Interviewer: What surface does this 71-residue minibinder cover on 3,4-dihydroxy-2-butanone 4-phosphate synthase from Methanothermobacter thermautotrophicus?

The target is: MEIVIMIQEALKALRRGEIVLVFDADNRERETDMIVAAEKIKPEHIRIMRNDAGGLICVPVSWENSEKLGIPYMTDIMEEASGRYPVLGKLSPHDIPYDEKSAFSITVNHRKTFTGITDNDRALTIGELAGICRDDRHESFGDLFRSPGHVTLLRAADGHVLRRGGHTEMSIALMEMAGLTGVAVCCEMMDDRTGNSLSTEDAMKYAREHDLIFMSGAELIESYMEFRS

The starting binder is: SIEVDPYVFSTMFRLAAKKIAKRGFPVTDEALREVNRELREELGVYPSGKVDFDESMAEAKAYVDRLAAAQ

The two are predicted to dock like this:
């Protein structure tokens, strides 16, 4: 009962353009991310994420949208280029302790941004990306955006959270369950005092103080399995 | 079918354990394997060769015990 109530409140919050907090499992990154729907992005979301979370603001893109946009994994780009730039082969991330594969793709700015880094510019880039995905205008991506940029795209795995239990895939699972476009925005919550990830206890305190939904990755994954079954 | 992430697979056992307990049955290895198999069929997934079924089932039982204790 409580898990069912929590997921439905999270989905409602996402549809309203609110940030939700998701803690991954204890045996993964042990991080809490702020997550919001990319199609609901506003400059104030960027401000909140950079001030209160402090991690890297990234944009998870569903597998389907990633295929239609044509965005690759960064590691695939680096592997292809390693014949000309051998150091790229040496930089392989084979030793990540909890994950076999990086979700990082390319970085982009929308061509209408000024510097690309401001709250307004990042919200413009993110919102326009969600817009072309929502409206099935993926062929316009190369005309409207440039790379590199200040907005980091993450490519979700084929099978999403069933294939990979990372924040990238969890973000997309939330979008799918909410009936939102398969593009999200996420940012890791850092602890200003320690320089490490914010503790689960302090993330829960933040959620209470700001009337935000806080949920575990396990709760999210369980709900997604029921949604898909 | 999809080869499921080992962590996600252990979460499938947690879901199986919760379903069994909600129905008032003992959370045994046999019941866990059966409900997990049904979930795999419904979701179209198969486990990685890296998965330790006994470890995952033990964690799922501990999880349900923690939920019961919190009530």
């Amino acid at each position: 009962m409580e898990i069912v109530i929590m997921i439905q409140e999270a989905l409602k919050a996402l549809r309203r353009g609110e940030i939700v907090l998701v803690f991954d499992a204890d045996n993964r990154e042990r991080e809490t991310d702020m997550i919001v729907a990319a199609e609901k992005i506003k400059p104030e979301h960027i401000r909140i994420m950079r001030n209160d979370a402090g991690g890297l603001i990234c944009v998870p893109v569903s597998w389907e949208n990633s295929e239609k946009l044509g965005i690759p994994y960064m590691t695939d780009i680096m592997e292809e280029a390693s014949g000309r730039y051998p150091v790229l082969g040496k930089l392989s991330p084979h030793d990540i302790p909890y994950d076999e594969k990086s979700a990082f793709s390319i970085t982009v700015n929308h061509r209408k941004t000024f510097t690309g880094i401001t709250d307004n510019d990042r919200a413009l880039t993110i919102g326009e990306l969600a817009g072309i995905c929502r409206d099935d205008r993926h062929e316009s991506f190369g005309d409207l955006f440039r790379s590199p940029g200040h907005v980091t795209l993450l490519r979700a795995a084929d099978g999403h959270v069933l294939r990979r239990g990372g924040h990238t895939e969890m973000s997309i699972a939330l979008m799918e369950m909410a009936g939102l476009t398969g593009v999200a925005v996420c940012c890791e919550m850092m602890d200003d005092r320690t320089g490490n990830s914010l503790s689960t206890e302090d993330a829960m305190k933040y959620a209470r103080e700001h009337d935000l939904i806080f949920m575990s990755g396990a709760e999210l994954i369980e709900s997604y399995m029921e949604f898909r079954s | 079918s999809i080869e499921v992430d080992p962590y996600v697979f252990s979460t499938m056992f947690r879901l199986a354990a919760k379903k069994i307990a909600k129905r008032g049955f003992p959370v045994t290895d046999e019941a866990l394997r059966e409900v997990n198999r049904e979930l795999r069929e419904e979701l179209g997934v198969y486990p990685s060769g890296k998965v330790d079924f006994d470890e995952s089932m033990a964690e799922a039982k501990a999880y349900v015990d923690r939920l019961a204790a919190a009530q």

Designer: It covers a target helix bearing I221, E222 and M225, and loops around L162 and R28. All structures and binding effects here are computed, not measured.

Interviewer: The binder's Y7 rests against the target's N27, R28 and I221. Does Y7F bind worse than the start?

Designer: No, it is predicted to be equivalent, so the start stays. F7 touches the target's A25, R28 and I221, suggesting the hydroxyl is dispensable.

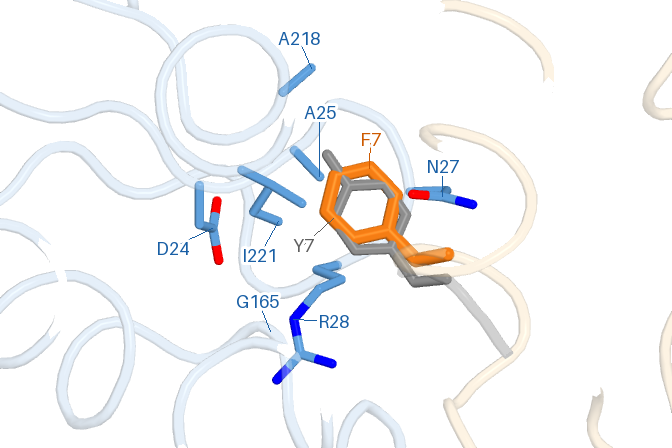
Y7F, with the old side chain gray, the new one orange and target residues, including A25, R28 and I221, blue. Only one of the repeated predictions is pictured each time, with dashes for its possible hydrogen bonds; the text goes by what most predictions agree on, which may be fewer bonds.

Interviewer: Take Y7F/T11V/K19R, all in the first helix. Y7 sits as before, T11 touches the target's I221 and E222, and K19 has no lasting partner. Is binding up, down or flat?

Designer: Up, by prediction, making this the best design so far. F7 and V11 both reach the target's A218, V11 adds M225, and R19 forms a salt bridge with E226. Valine may suit this largely nonpolar patch better than threonine, but the edits share the credit.

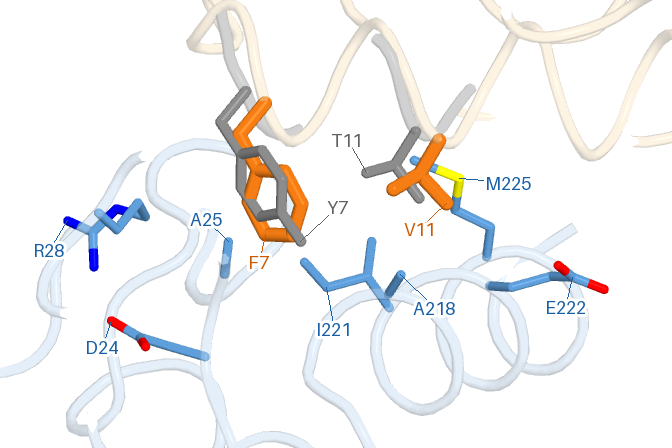
Y7F and T11V near the target's A25, A218, I221 and M225.

Interviewer: Suppose I introduce V8I/R19Q, where V8 touches the target's L162 and I221 and R19 pairs with E226. What happens?

Designer: Predicted binding decreases. I8 keeps the same partners, while Q19 loses the salt bridge. Either crowding or the missing charge could be responsible.

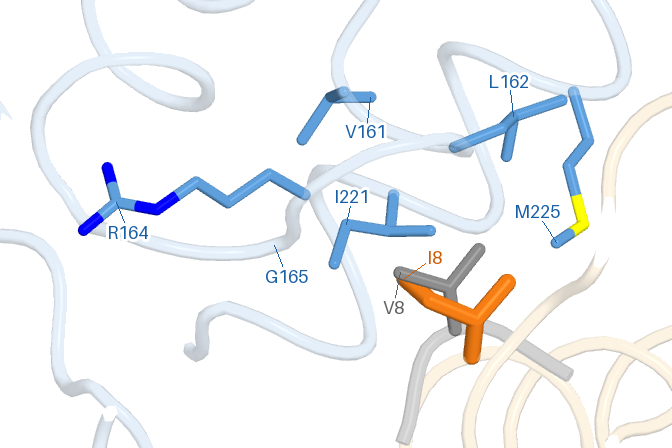
V8I beside the target's L162 and I221.

Interviewer: V11 lies against the target's A218, I221, E222 and M225. Is V11I worse than the best design so far?

Designer: No, it is predicted to be better, and it is kept. The partners are unchanged, so the extra carbon may simply fill the space between them more fully.

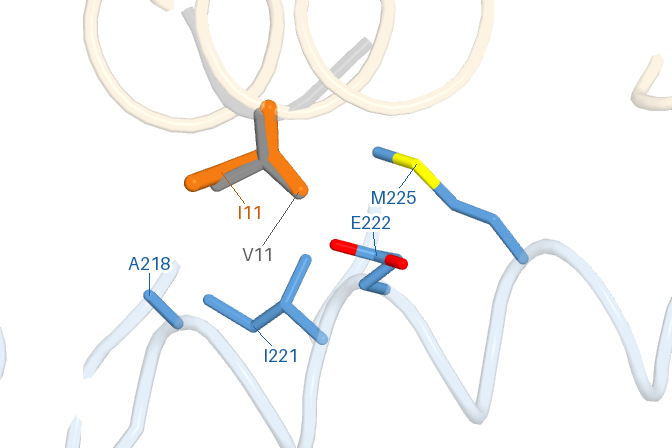
V11I among the target's A218, I221, E222 and M225.

Interviewer: G49, in a binder loop, makes no regular contact with the target. Up, down or flat for G49A?

Designer: Up in the predictions, so it carries forward. A49 gains no partner, and the contacts don't explain the result. Alanine might stiffen the loop.

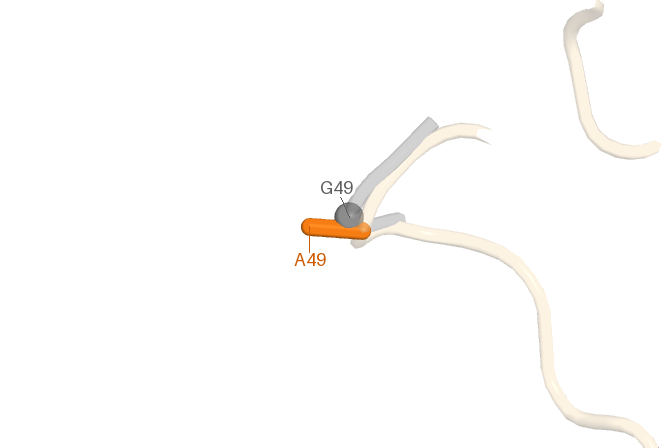
G49A, with no target residue close enough to draw.

Interviewer: What happens with I11F/T28N/E38F? I11 sits on the target helix, while the binder's T28, in a loop, and E38, in its second helix, have no steady partners.

Designer: Predicted binding falls sharply, and no reliable bound arrangement emerges. A ring may be too bulky at position 11, though the other edits could disturb the binder's fold.

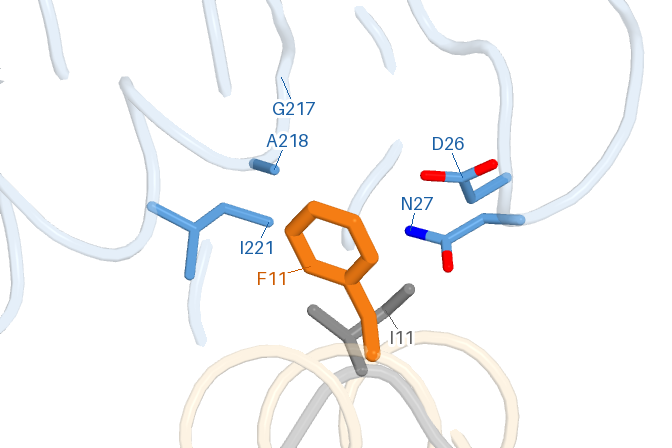
I11F near the target's A218 and I221, with the old binder laid onto the new pose.

Interviewer: R19 still pairs with the target's E226. Is R19Q alone worse?

Designer: No, predicted binding is about the same, and R19 stays. Q19 gives up the salt bridge, which apparently matters little. That points to V8I in the earlier loss, although the surrounding design has since changed.

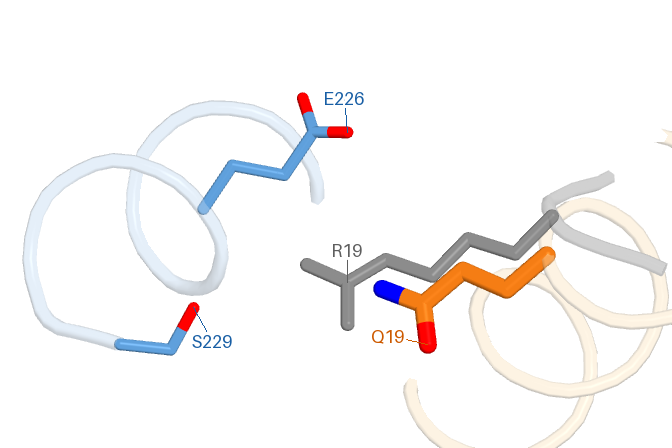
R19Q beside the target's E226 and S229.

Interviewer: I2, on the binder's first strand, leans on the target's G159 and R163. Does I2K send binding up, down or flat?

Designer: Far down, by prediction. K2 forms a salt bridge with the target's D158 but puts its positive charge near R163. Repulsion and lost nonpolar packing probably outweigh the new pair.

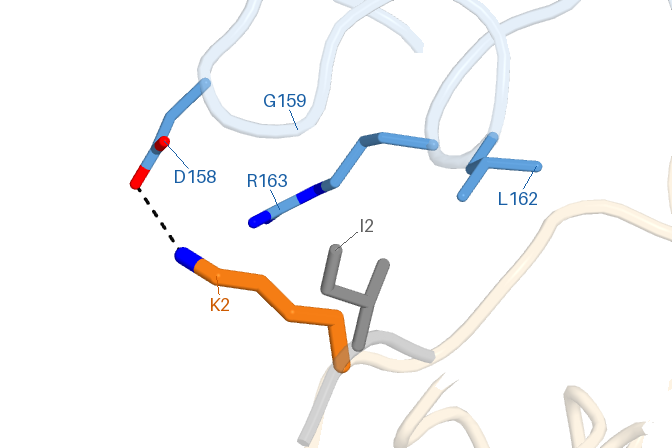
I2K near the target's D158, G159 and R163.

Interviewer: V8 now touches the target's L162. Is V8H worse than the best design so far?

Designer: Yes, it is predicted to be worse. H8 hydrogen bonds to the backbone of the target's V161 and touches I221 and M225, while the binder's F7 loses I221 and its I11 loses M225. The larger, polar ring seems to displace its neighbors.

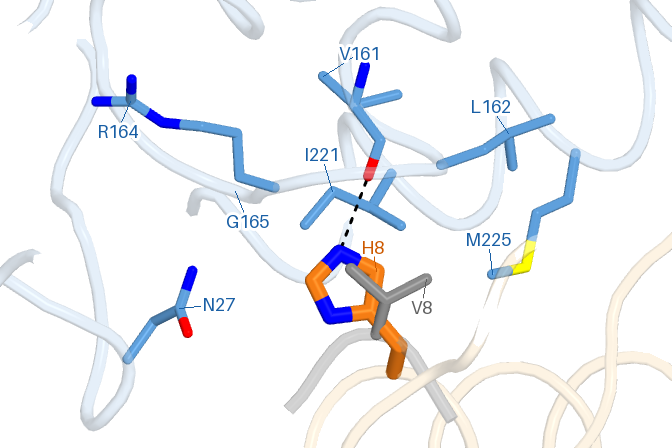
V8H among the target's V161, I221 and M225.

Interviewer: V4, on the first strand, only grazes the target's L162 and R163. What if I introduce V4T?

Designer: Predicted binding increases slightly, and the edit is kept. T4 hydrogen bonds to the backbone of the target's L162, and the binder's D5 gains bonds to the backbone at R163 and G165. A hydroxyl may help align the strand with this target loop.

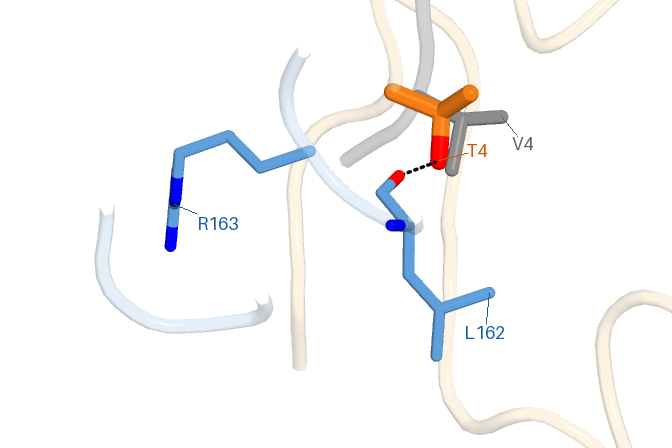
V4T beside the target's L162 and R163.

Interviewer: V8 now contacts the target's V161, L162, R164 and I221, and I11 keeps its place on the target helix. Up, down or flat for V8A/I11V?

Designer: Steeply down in the predictions, with no trustworthy pose to inspect. Shrinking both side chains may leave the center of the interface underfilled.

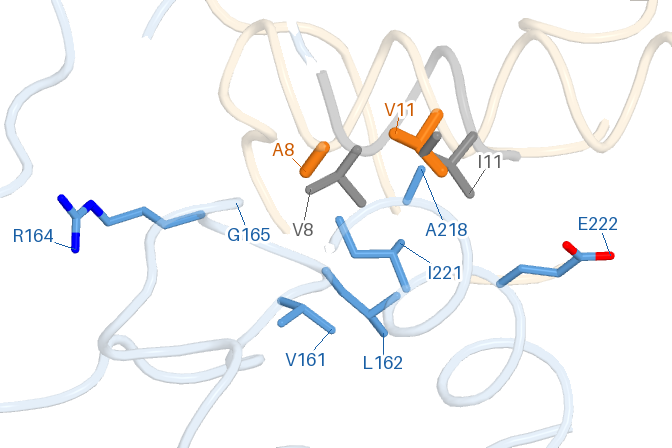
V8A and I11V near the target's L162, A218 and I221.

Interviewer: I2 touches the target's G159, L162 and R163, F7 its D26, N27, G165 and I221, and I11 its helix. What happens with I2S/F7R/I11F?

Designer: Expected binding drops greatly, and the binder cannot be placed with confidence. Three nonpolar contacts change together, so lost packing, added charge or excess bulk could each contribute.

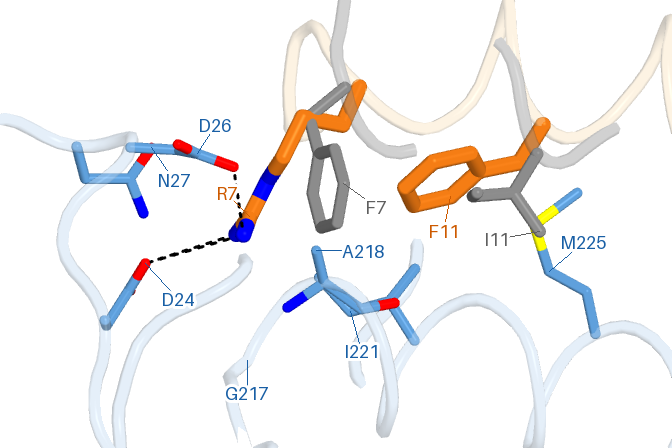
F7R and I11F near the target's D26, A218 and I221, with the old binder laid onto the new pose.

Interviewer: R14, in the first helix, forms a salt bridge with the target's D26. Is R14H worse?

Designer: Yes, predicted binding is weaker. H14 loses that bridge and merely brushes the target's E222. Histidine, shorter and mostly neutral, probably suits these acidic surroundings less well.

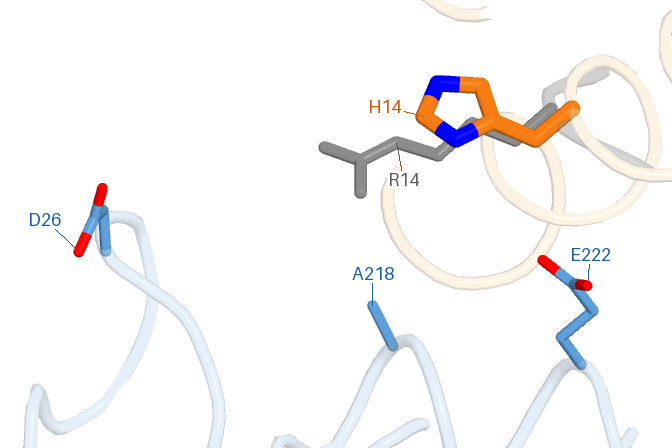
R14H near the target's D26, A218 and E222.

Interviewer: T4 bonds to the backbone of the target's L162, and I11 touches its A218, I221, E222 and M225. Up, down or flat for T4S/I11V?

Designer: Slightly up, by prediction, and both edits are kept. S4 preserves the hydrogen bond, V11 loses the target's M225, and F7 gains A218. Since isoleucine beats valine earlier, either serine offsets a cost or the preference depends on context. Valine's acceptability here also casts suspicion on V8A in V8A/I11V.

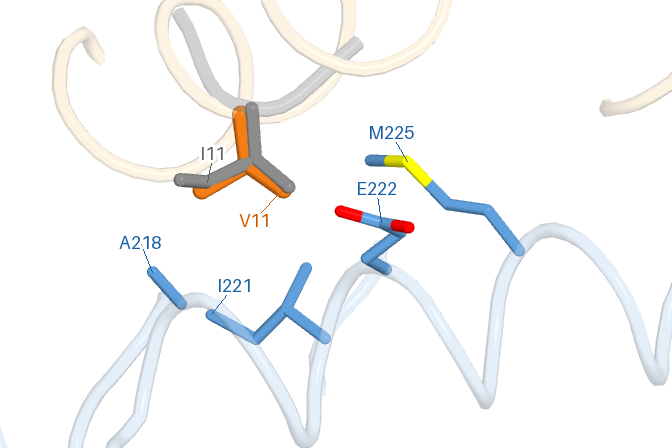
I11V among the target's A218, I221, E222 and M225.

Interviewer: Which design is best overall?

Designer: That one, carrying V4S/Y7F/T11V/K19R/G49A. It is predicted to bind far better than the start, with a confidently modelled interface.

Its sequence is: SIESDPFVFSVMFRLAAKRIAKRGFPVTDEALREVNRELREELGVYPSAKVDFDESMAEAKAYVDRLAAAQ

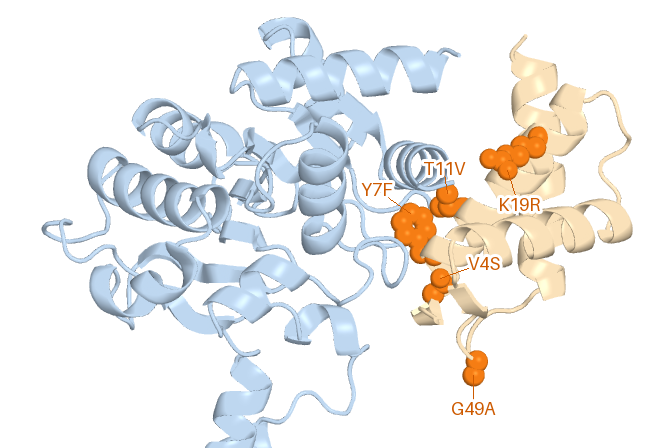
The final complex, with the target pale blue, the binder pale orange and side chains that differ from the start as orange spheres.

Interviewer: So what does this target want from a binder?

Designer: The predictions favor a closely fitted nonpolar center: valine at binder position 8 against the target's L162 loop, valine or isoleucine at 11 against its A218 and I221, and an aromatic ring at 7. The binder's M12, L15 and L43 also cover the target's M225, though no edit tests them.

Along the binder's strand, they favor isoleucine at 2 and a small hydroxyl side chain at 4 that can bond to the target's backbone. Arginine is preferred to histidine at 14, and alanine to glycine at 49, away from the interface, while the salt bridge from 19 looks optional.

They disfavor lysine at 2 and histidine at 8. With less certainty, because those edits come in combinations, they also argue against alanine or isoleucine at 8 and phenylalanine at 11.